# A minibinder against a sigma-70 family sigma factor

The starting design is a 65-residue minibinder that rests two helices against a mostly helical surface of its target, a sigma-70 family RNA polymerase sigma factor. All structures and binding effects here are computed; none is measured.

Target sequence: MLDFNYKILSDAKLVQLLQASDHNAYTEIYNRYFQLLFVHARKKLNDADLAKDILQEIFTKIWMKREIQLTATNLTGYLYTLMKNRILDLYLHQEVKTKYMRAAKSFIVTNKSSGTDALVREKECSAHINQEIAALPPKMREIFELSRKNQLSYKEIAEKLNTNENNVSKQINNGLKVLKRRLMVS

Starting design: NPPGVLNPRSERETYDAFYTVYKAQRLAGATADEIRAMLRPFVEDDAQFSRIFEGVKARVAAEEQ

Backbone model:
């Protein structure tokens, strides 16, 4: 008798089943990858609760958009890219928020932020962050854009650029440091 | 903690996460080299990555016997 066992399925098969709304495939993907992503996000953010919130957001998005957004060829790289881009956005927005709070210290602390005003500020911060990414040195920018906007894994970027994954990883981390310095200028 | 190097607790937790992924991928038929490429981005330091990955690989190989 053969019981269906999700644990022996490839990532590609799990993605196919997820796209057909198989909740058990979703659970297996979560069980495979949540801890790996969480430990990494917690290290980057130095905040376990925030790391948990980000990962829950990512896995919720994976389920909600399962029929449209998953192309199944590199699930690990896709998950890593979603996480890294969310961490980057939070990190850069935190630096912009800190700059605004310093400038506004002598005035009334905002009461509860409204959703409309927060959304407008997030769009403006995102445009500024994109402008700073576009100003990166050409090689570093290319790697950043392939990772962030094309959602390519480090392996796929390394293959496309005829380099290795360690070099891609170092370039991404160096780009984060450069962006952090540029956004911290006040 | 030095940039790019995991402290001992993070190293242990990374080992456990690598083990979970490695075992699942081996059950699904992936080669050790394929899994190495999947996991490489999660530890920046080359020596630390190799120590963790080779430890996990050896453990799973022993369990498969």
């Amino acid at each position: 008798m053969l019981d269906f066992n999700y644990k022996i399925l490839s990532d590609a098969k799990l993605v196919q089943l997820l796209q057909a709304s198989d909740h058990n495939a979703y659970t297996e993907i979560y069980n495979r990858y949540f801890q790996l992503l969480f430990v990494h996000a917690r290290k980057k953010l130095n905040d376990a609760d925030l790391a948990k919130d980000i990962l829950q957001e990512i896995f919720t998005k994976i389920w909600m958009k399962r029929e449209i957004q998953l192309t199944a060829t590199n699930l690990t790289g896709y998950l890593y890219t979603l996480m890294k881009n969310r961490i980057l956005d939070l990190y850069l927005h935190q630096e912009v928020k800190t700059k605004y709070m310093r400038a506004a210290k002598s005035f009334i602390v905002t009461n509860k932020s409204s959703g409309t005003d927060a959304l407008v500020r997030e769009k403006e911060c995102s445009a500024h962050i994109n402008q700073e990414i576009a100003a990166l040195p050409p090689k570093m920018r290319e790697i950043f854009e392939l990772s962030r906007k094309n959602q390519l894994s480090y392996k796929e970027i390394a293959e496309k650029l005829n380099t290795n994954e360690n070099n891609v990883s170092k370039q991404i981390n160096n780009g984060l440091k450069v962006l952090k310095r540029r956004l911290m200028v006040s | 903690n030095p940039p790019g190097v995991l402290n001992p607790r993070s190293e242990r937790e990374t080992y456990d996460a690598f083990y979970t992924v490695y075992k699942a991928q081996r059950l699904a038929g992936a080669t050790a080299d394929e899994i190495r490429a999947m996991l490489r981005p999660f530890v920046e330091d080359d020596a630390q990555f190799s120590r963790i990955f080779e430890g996990v690989k050896a453990r799973v190989a022993a369990e498969e016997q």

The binder's Ala17, Phe18 and Val21 in helix 1 and Leu39 and Phe42 in helix 2 gather around target Leu36. Beyond this hydrophobic cluster, binder Gln25 hydrogen-bonds to target Asp11 and Tyr33, while binder Glu13 and Glu44 form salt bridges with target Arg42 and Lys44, respectively.

All mutations are in the binder. Each variant is made from, and compared with, the parent sequence, meaning the best design so far.

## D16M + Q25K

In helix 1, Asp16 grazes target Gln35, and Gln25 hydrogen-bonds to target Asp11 and Tyr33. The binder bearing D16M + Q25K is predicted to greatly underperform the parent sequence, and no reliable pose emerges. Lysine might seem suited to a nearby aspartate, but its side chain cannot accept hydrogen bonds as glutamine's can, which may matter here.

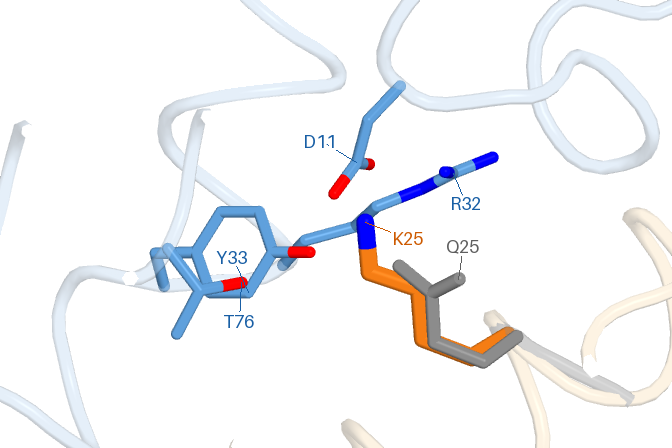
Q25K laid onto the parent's pose, with the old side chain gray, the new one orange, and target Asp11, Arg32, Tyr33 and Thr76 blue. Only one of the repeated predictions is pictured each time, with dashes for its possible hydrogen bonds; the description keeps to bonds found in a majority of the models.

## L6Q + P41L

Leu6, in the N-terminal loop, lies against target Lys43, and Pro41, in helix 2, against target Tyr80. This variant is predicted to bind far less tightly than the parent sequence. Its placement is uncertain. Glutamine may weaken the nonpolar contact with the lysine's carbon chain, or leucine may fit the tyrosine less well than proline's compact ring.

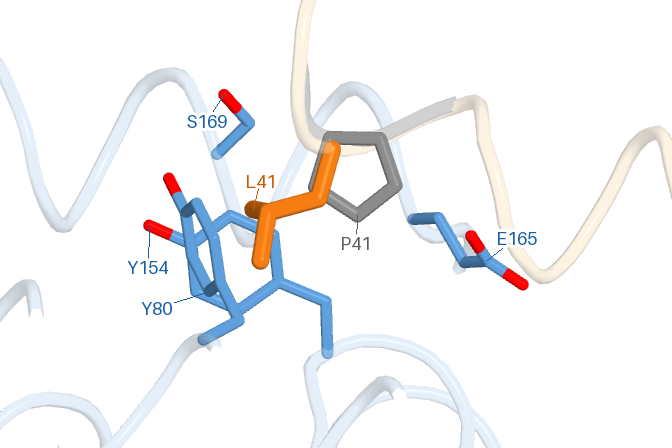
P41L laid onto the parent's pose, with target Tyr80, Tyr154, Glu165 and Ser169.

## Q25F + A28L

These helix 1 mutations replace Gln25, the partner of target Asp11 and Tyr33, and Ala28, which skims target Ile8, Leu9 and Ser10. Their computed effect on binding is strongly negative, with no dependable model of the complex. Phenylalanine cannot make glutamine's side-chain hydrogen bonds, and the added bulk may crowd the target's loop.

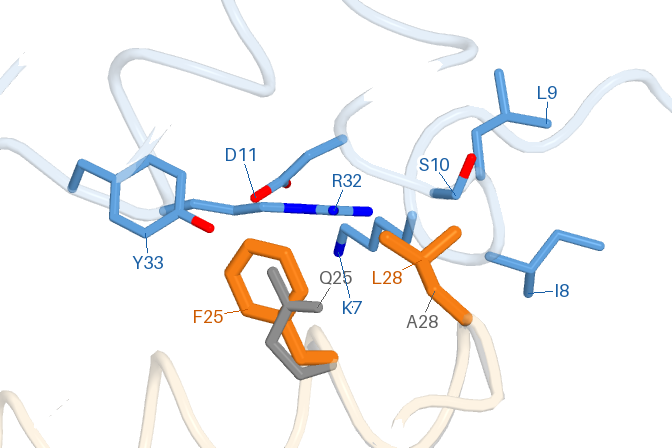
Q25F + A28L laid onto the parent's pose, with target Lys7 through Asp11, Arg32 and Tyr33.

## T20S + F42Y

Thr20 in helix 1 leans on target Arg32. Phe42 in helix 2 nestles among target Leu36, Leu37, His40, Thr76 and Tyr80, and its backbone hydrogen-bonds to that histidine. Modelling T20S + F42Y suggests much poorer binding and yields no trustworthy pose. Burying tyrosine's hydroxyl without a partner could be costly, although serine may also contribute.

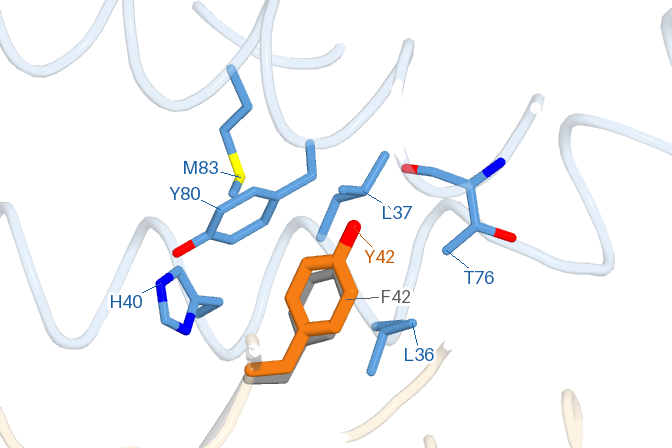
F42Y laid onto the parent's pose, with target Leu36, Leu37, His40, Thr76, Tyr80 and Met83.

## Q25I + F42Y

The same mutation at Phe42, beside target Leu36 and His40, now accompanies replacement of Gln25, which bonds to target Asp11 and Tyr33. The binder bearing both is predicted to fall far short of the parent sequence and cannot be placed reliably. Suspicion grows around both the added hydroxyl and the lost amide, but neither is tested alone.

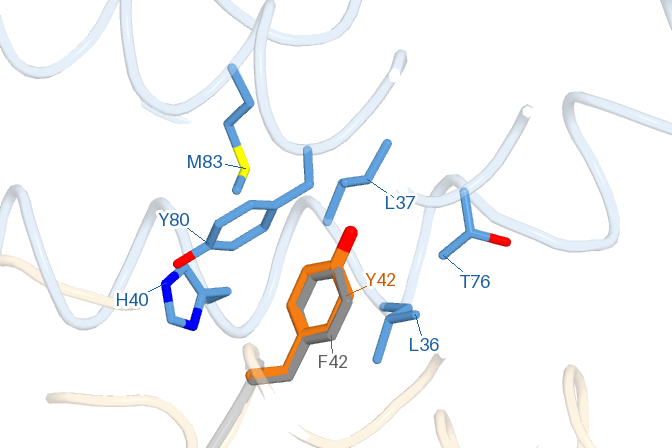
F42Y in this variant, laid onto the parent's pose among target Leu36, Leu37, His40, Thr76, Tyr80 and Met83.

## V21L + D46S

Val21 in helix 1 contacts target Tyr33 and Leu36, while Asp46 in helix 3 has no lasting target contact. This variant is expected to bind less tightly than the parent sequence. The pose changes: Leu21 meets target Tyr91 and Leu92, and Ser46 remains unengaged. The contacts do not explain why the binder moves.

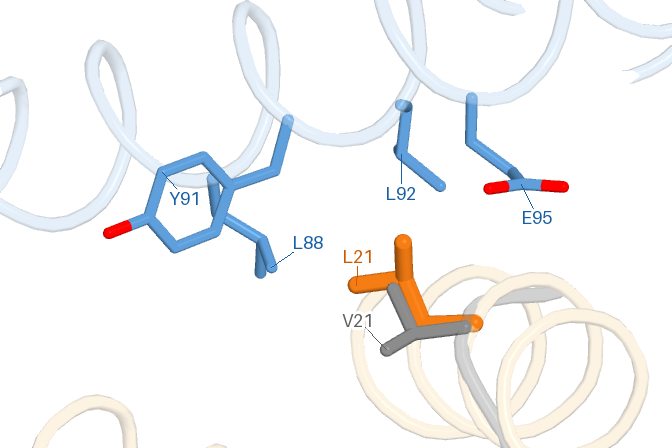
V21L with the old binder laid onto the new pose, beside target Leu88, Tyr91, Leu92 and Glu95.

## E44D + D46S

Glu44, in the loop after helix 2, forms a salt bridge with target Lys44, whereas Asp46 has no regular target partner. The predicted effect of E44D + D46S is strongly negative, and the pose is unresolved. Aspartate keeps the charge but is one carbon shorter, so it may reach the lysine poorly. D46S could also be responsible.

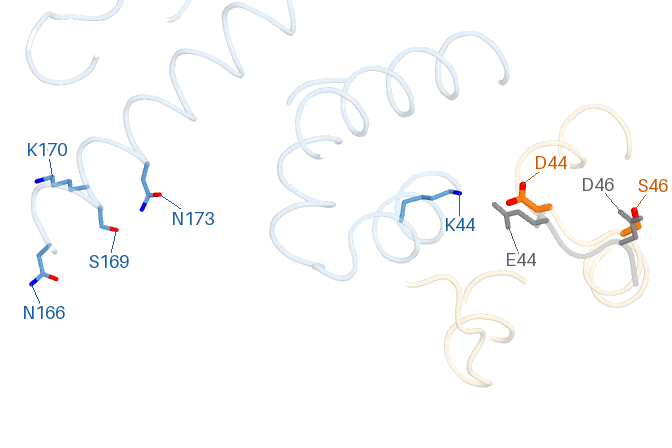
E44D + D46S, with target Lys44, Asn166, Ser169, Lys170 and Asn173.

## V21F + A37E

Val21 sits against target Tyr33 and Leu36; Ala37 in helix 2 makes no consistent target contact. Modelling V21F + A37E suggests much poorer binding, without a credible pose. One mutation adds bulk at the interface and the other adds charge outside it, and this pair alone cannot show which matters.

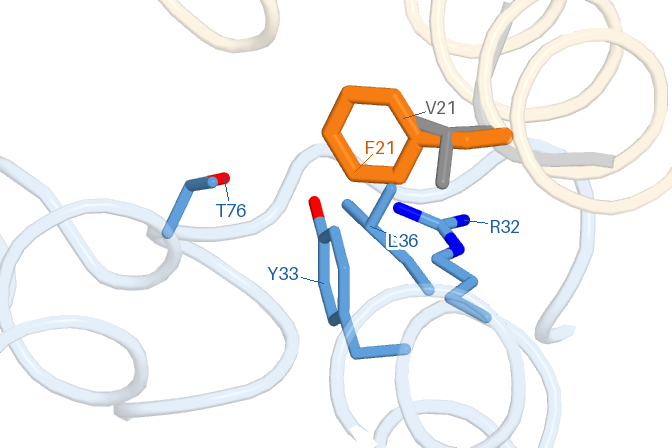
V21F laid onto the parent's pose, with target Arg32, Tyr33, Leu36 and Thr76.

## T20Y + R40S

Thr20 touches target Arg32, while Arg40 in helix 2 has no stable target partner. The binder bearing T20Y + R40S is predicted to do far worse than the parent sequence, and its position is uncertain. Tyrosine may be too large for position 20, or serine may destabilize helix 2.

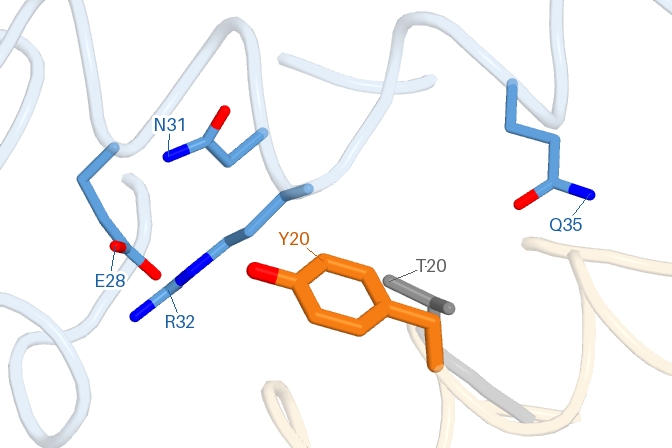
T20Y laid onto the parent's pose, with target Glu28, Asn31, Arg32 and Gln35.

## S10E + T20N

In helix 1, Ser10 brushes target Val39 and Arg42, and Thr20 rests on target Arg32. This variant is predicted to bind far more tightly and becomes the parent sequence.

Glu10 lies along target Lys43 and forms a salt bridge with it, while Asn20 hydrogen-bonds to the backbone of target Asn31. Binder Leu27 also gains contact with target Lys7. An acid plausibly suits the target's basic stretch from Arg42 to Lys44, and an amide its polar patch, but the two contributions cannot be separated.

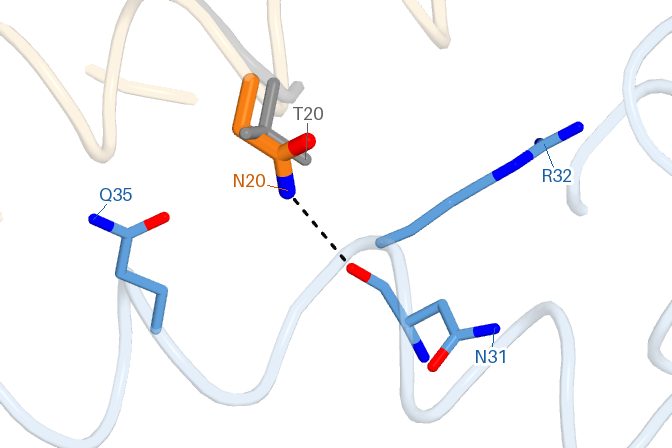
T20N, with target Asn31, Arg32 and Gln35.

## N20E + L39A

Asn20 bonds to the backbone of target Asn31, and Leu39 in helix 2 contacts target Leu36. The computed effect of N20E + L39A is strongly negative. Neither replacement holds a target contact. Glutamate lacks asparagine's side-chain hydrogen-bond donor, and alanine is probably too short to fill leucine's place.

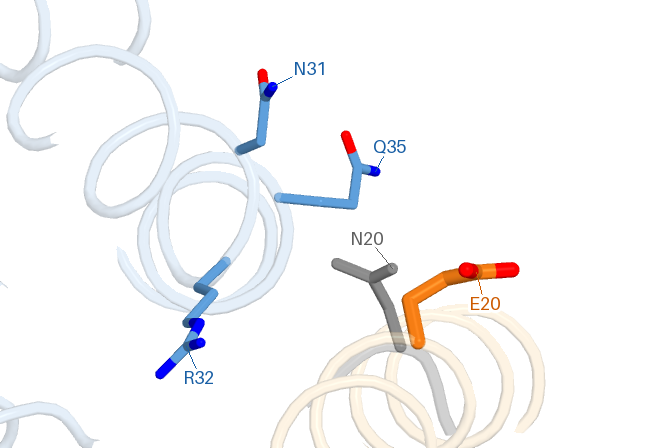
N20E, with target Asn31, Arg32 and Gln35.

## V5Y + L27D

Val5 in the N-terminal loop only grazes target Lys43, and Leu27 in helix 1 lies against target Lys7 and Ile8. Modelling V5Y + L27D suggests roughly unchanged binding, so the parent sequence stays.

The backbone of Tyr5 hydrogen-bonds to target Lys43, Asp27 retains only target Ile8, and binder Glu13 loses its contact with target Val39. These gains and losses may cancel.

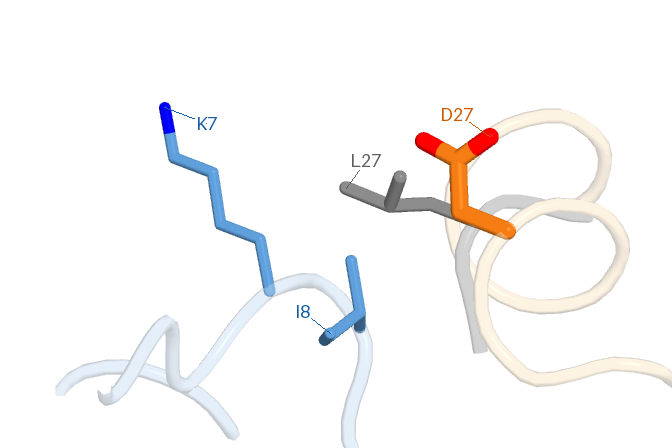
L27D, with target Lys7 and Ile8.

## F18M + P41I

Phe18 in helix 1 presses on target Leu36, and Pro41 on target Tyr80. The binder bearing F18M + P41I is predicted to underperform the parent sequence.

Ile41 still contacts target Tyr80, but Met18 scarcely reaches target Leu36. Binder Leu39 also loses that leucine, and binder Leu27 loses target Lys7. A looser hydrophobic cluster is a likely explanation.

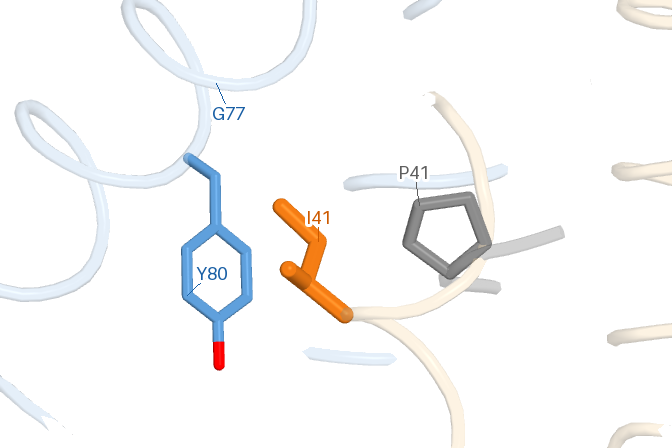
P41I, with target Gly77 and Tyr80.

## L27F + M38F

Leu27 contacts target Lys7 and Ile8, and Met38 in helix 2 contacts target Thr76. This variant is expected to bind far less tightly than the parent sequence. Phe27 keeps only target Ile8, and Phe38 hardly meets target Thr76. Rigid rings may follow these surfaces less well than the more flexible chains they replace.

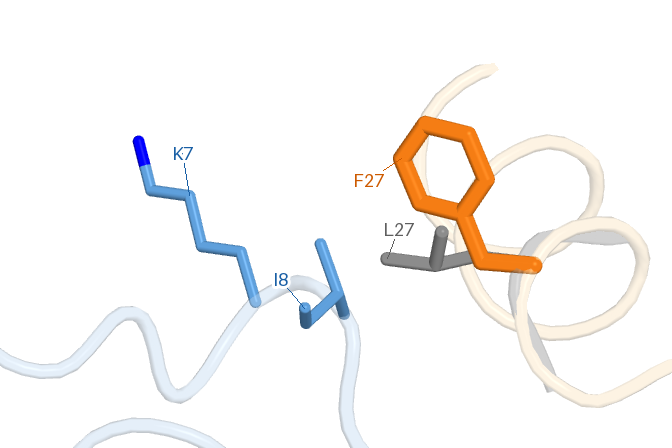
L27F with the old binder laid onto the new pose, beside target Lys7 and Ile8.

## A17L + P41D

Ala17 in helix 1 fits against target Gln35 and Leu36, and Pro41 against target Tyr80. The predicted effect of A17L + P41D is strongly negative, leaving no reliable pose. Leucine may wedge apart closely apposed helices, while aspartate would put a charge against an aromatic ring.

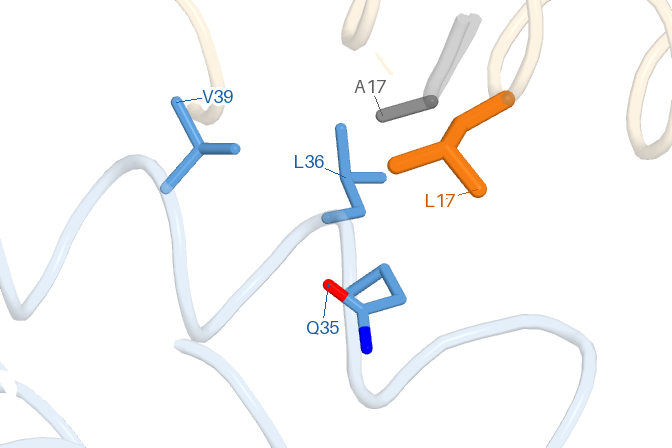
A17L, with target Gln35, Leu36 and Val39.

## V5F + V21F

Val5 lightly touches target Lys43, and Val21 contacts target Tyr33 and Leu36. Modelling V5F + V21F suggests better binding, and both mutations are kept.

The backbone of Phe5 hydrogen-bonds to target Lys43. Phe21 keeps valine's partners, perhaps covering them more fully. Binder Asn20 switches its hydrogen bond to target Gln35, and the backbone of binder Pro41 gains one to target Tyr80. Binder Ala17 and Ala24 lose contact with target Leu36 and Arg32, respectively.

V21F fares very poorly alongside A37E in the starting design, so its value may depend on context, or its companion mutations may drive the outcomes.

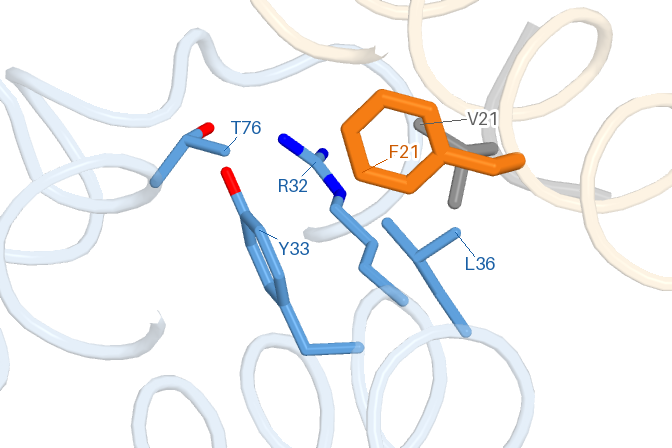
V21F, with target Arg32, Tyr33, Leu36 and Thr76.

## The final design

The best design carries S10E + T20N and V5F + V21F. It is predicted to bind far better than the start, with a confidently modelled interface.

Final sequence: NPPGFLNPREERETYDAFYNFYKAQRLAGATADEIRAMLRPFVEDDAQFSRIFEGVKARVAAEEQ

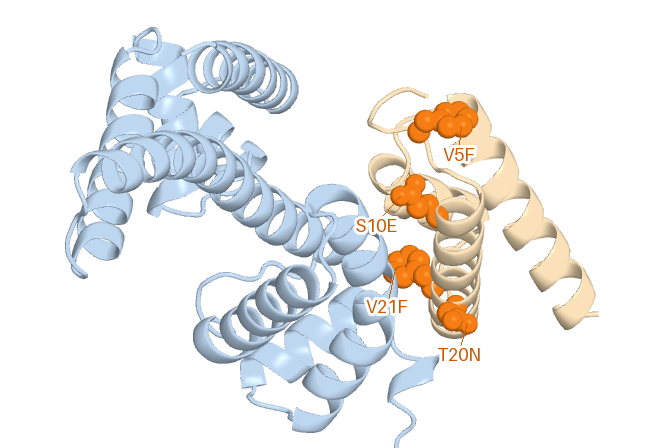
The whole final complex, with the target pale blue, the binder pale orange and the side chains changed by V5F, S10E, T20N and V21F as orange spheres.

## What this target wants from a binder

Because every variant changes two residues, preferences at single positions are inferences. The predictions favor a close-fitting hydrophobic cluster around target Leu36, built from binder Phe18, Phe21, Leu39 and Phe42, with a small Ala17 alongside. Nearby, they favor compact Pro41 against target Tyr80, flexible Met38 against target Thr76, and Leu27 against target Lys7 and Ile8.

Around this center, they favor glutamates at binder positions 13, 10 and 44, facing target Arg42, Lys43 and Lys44, respectively. Amides suit binder positions 20 and 25, which hydrogen-bond to target Gln35 and Asp11. With either aromatic residue tried at binder position 5, the backbone bonds to target Lys43.

The predictions disfavor variants that replace binder Gln25 or Pro41, add a hydroxyl to Phe42, remove the ring of Phe18, or shorten Leu39 or Glu44. They also argue against extra bulk at binder positions 17, 27, 28 and 38, and against serine, tyrosine or glutamate at position 20.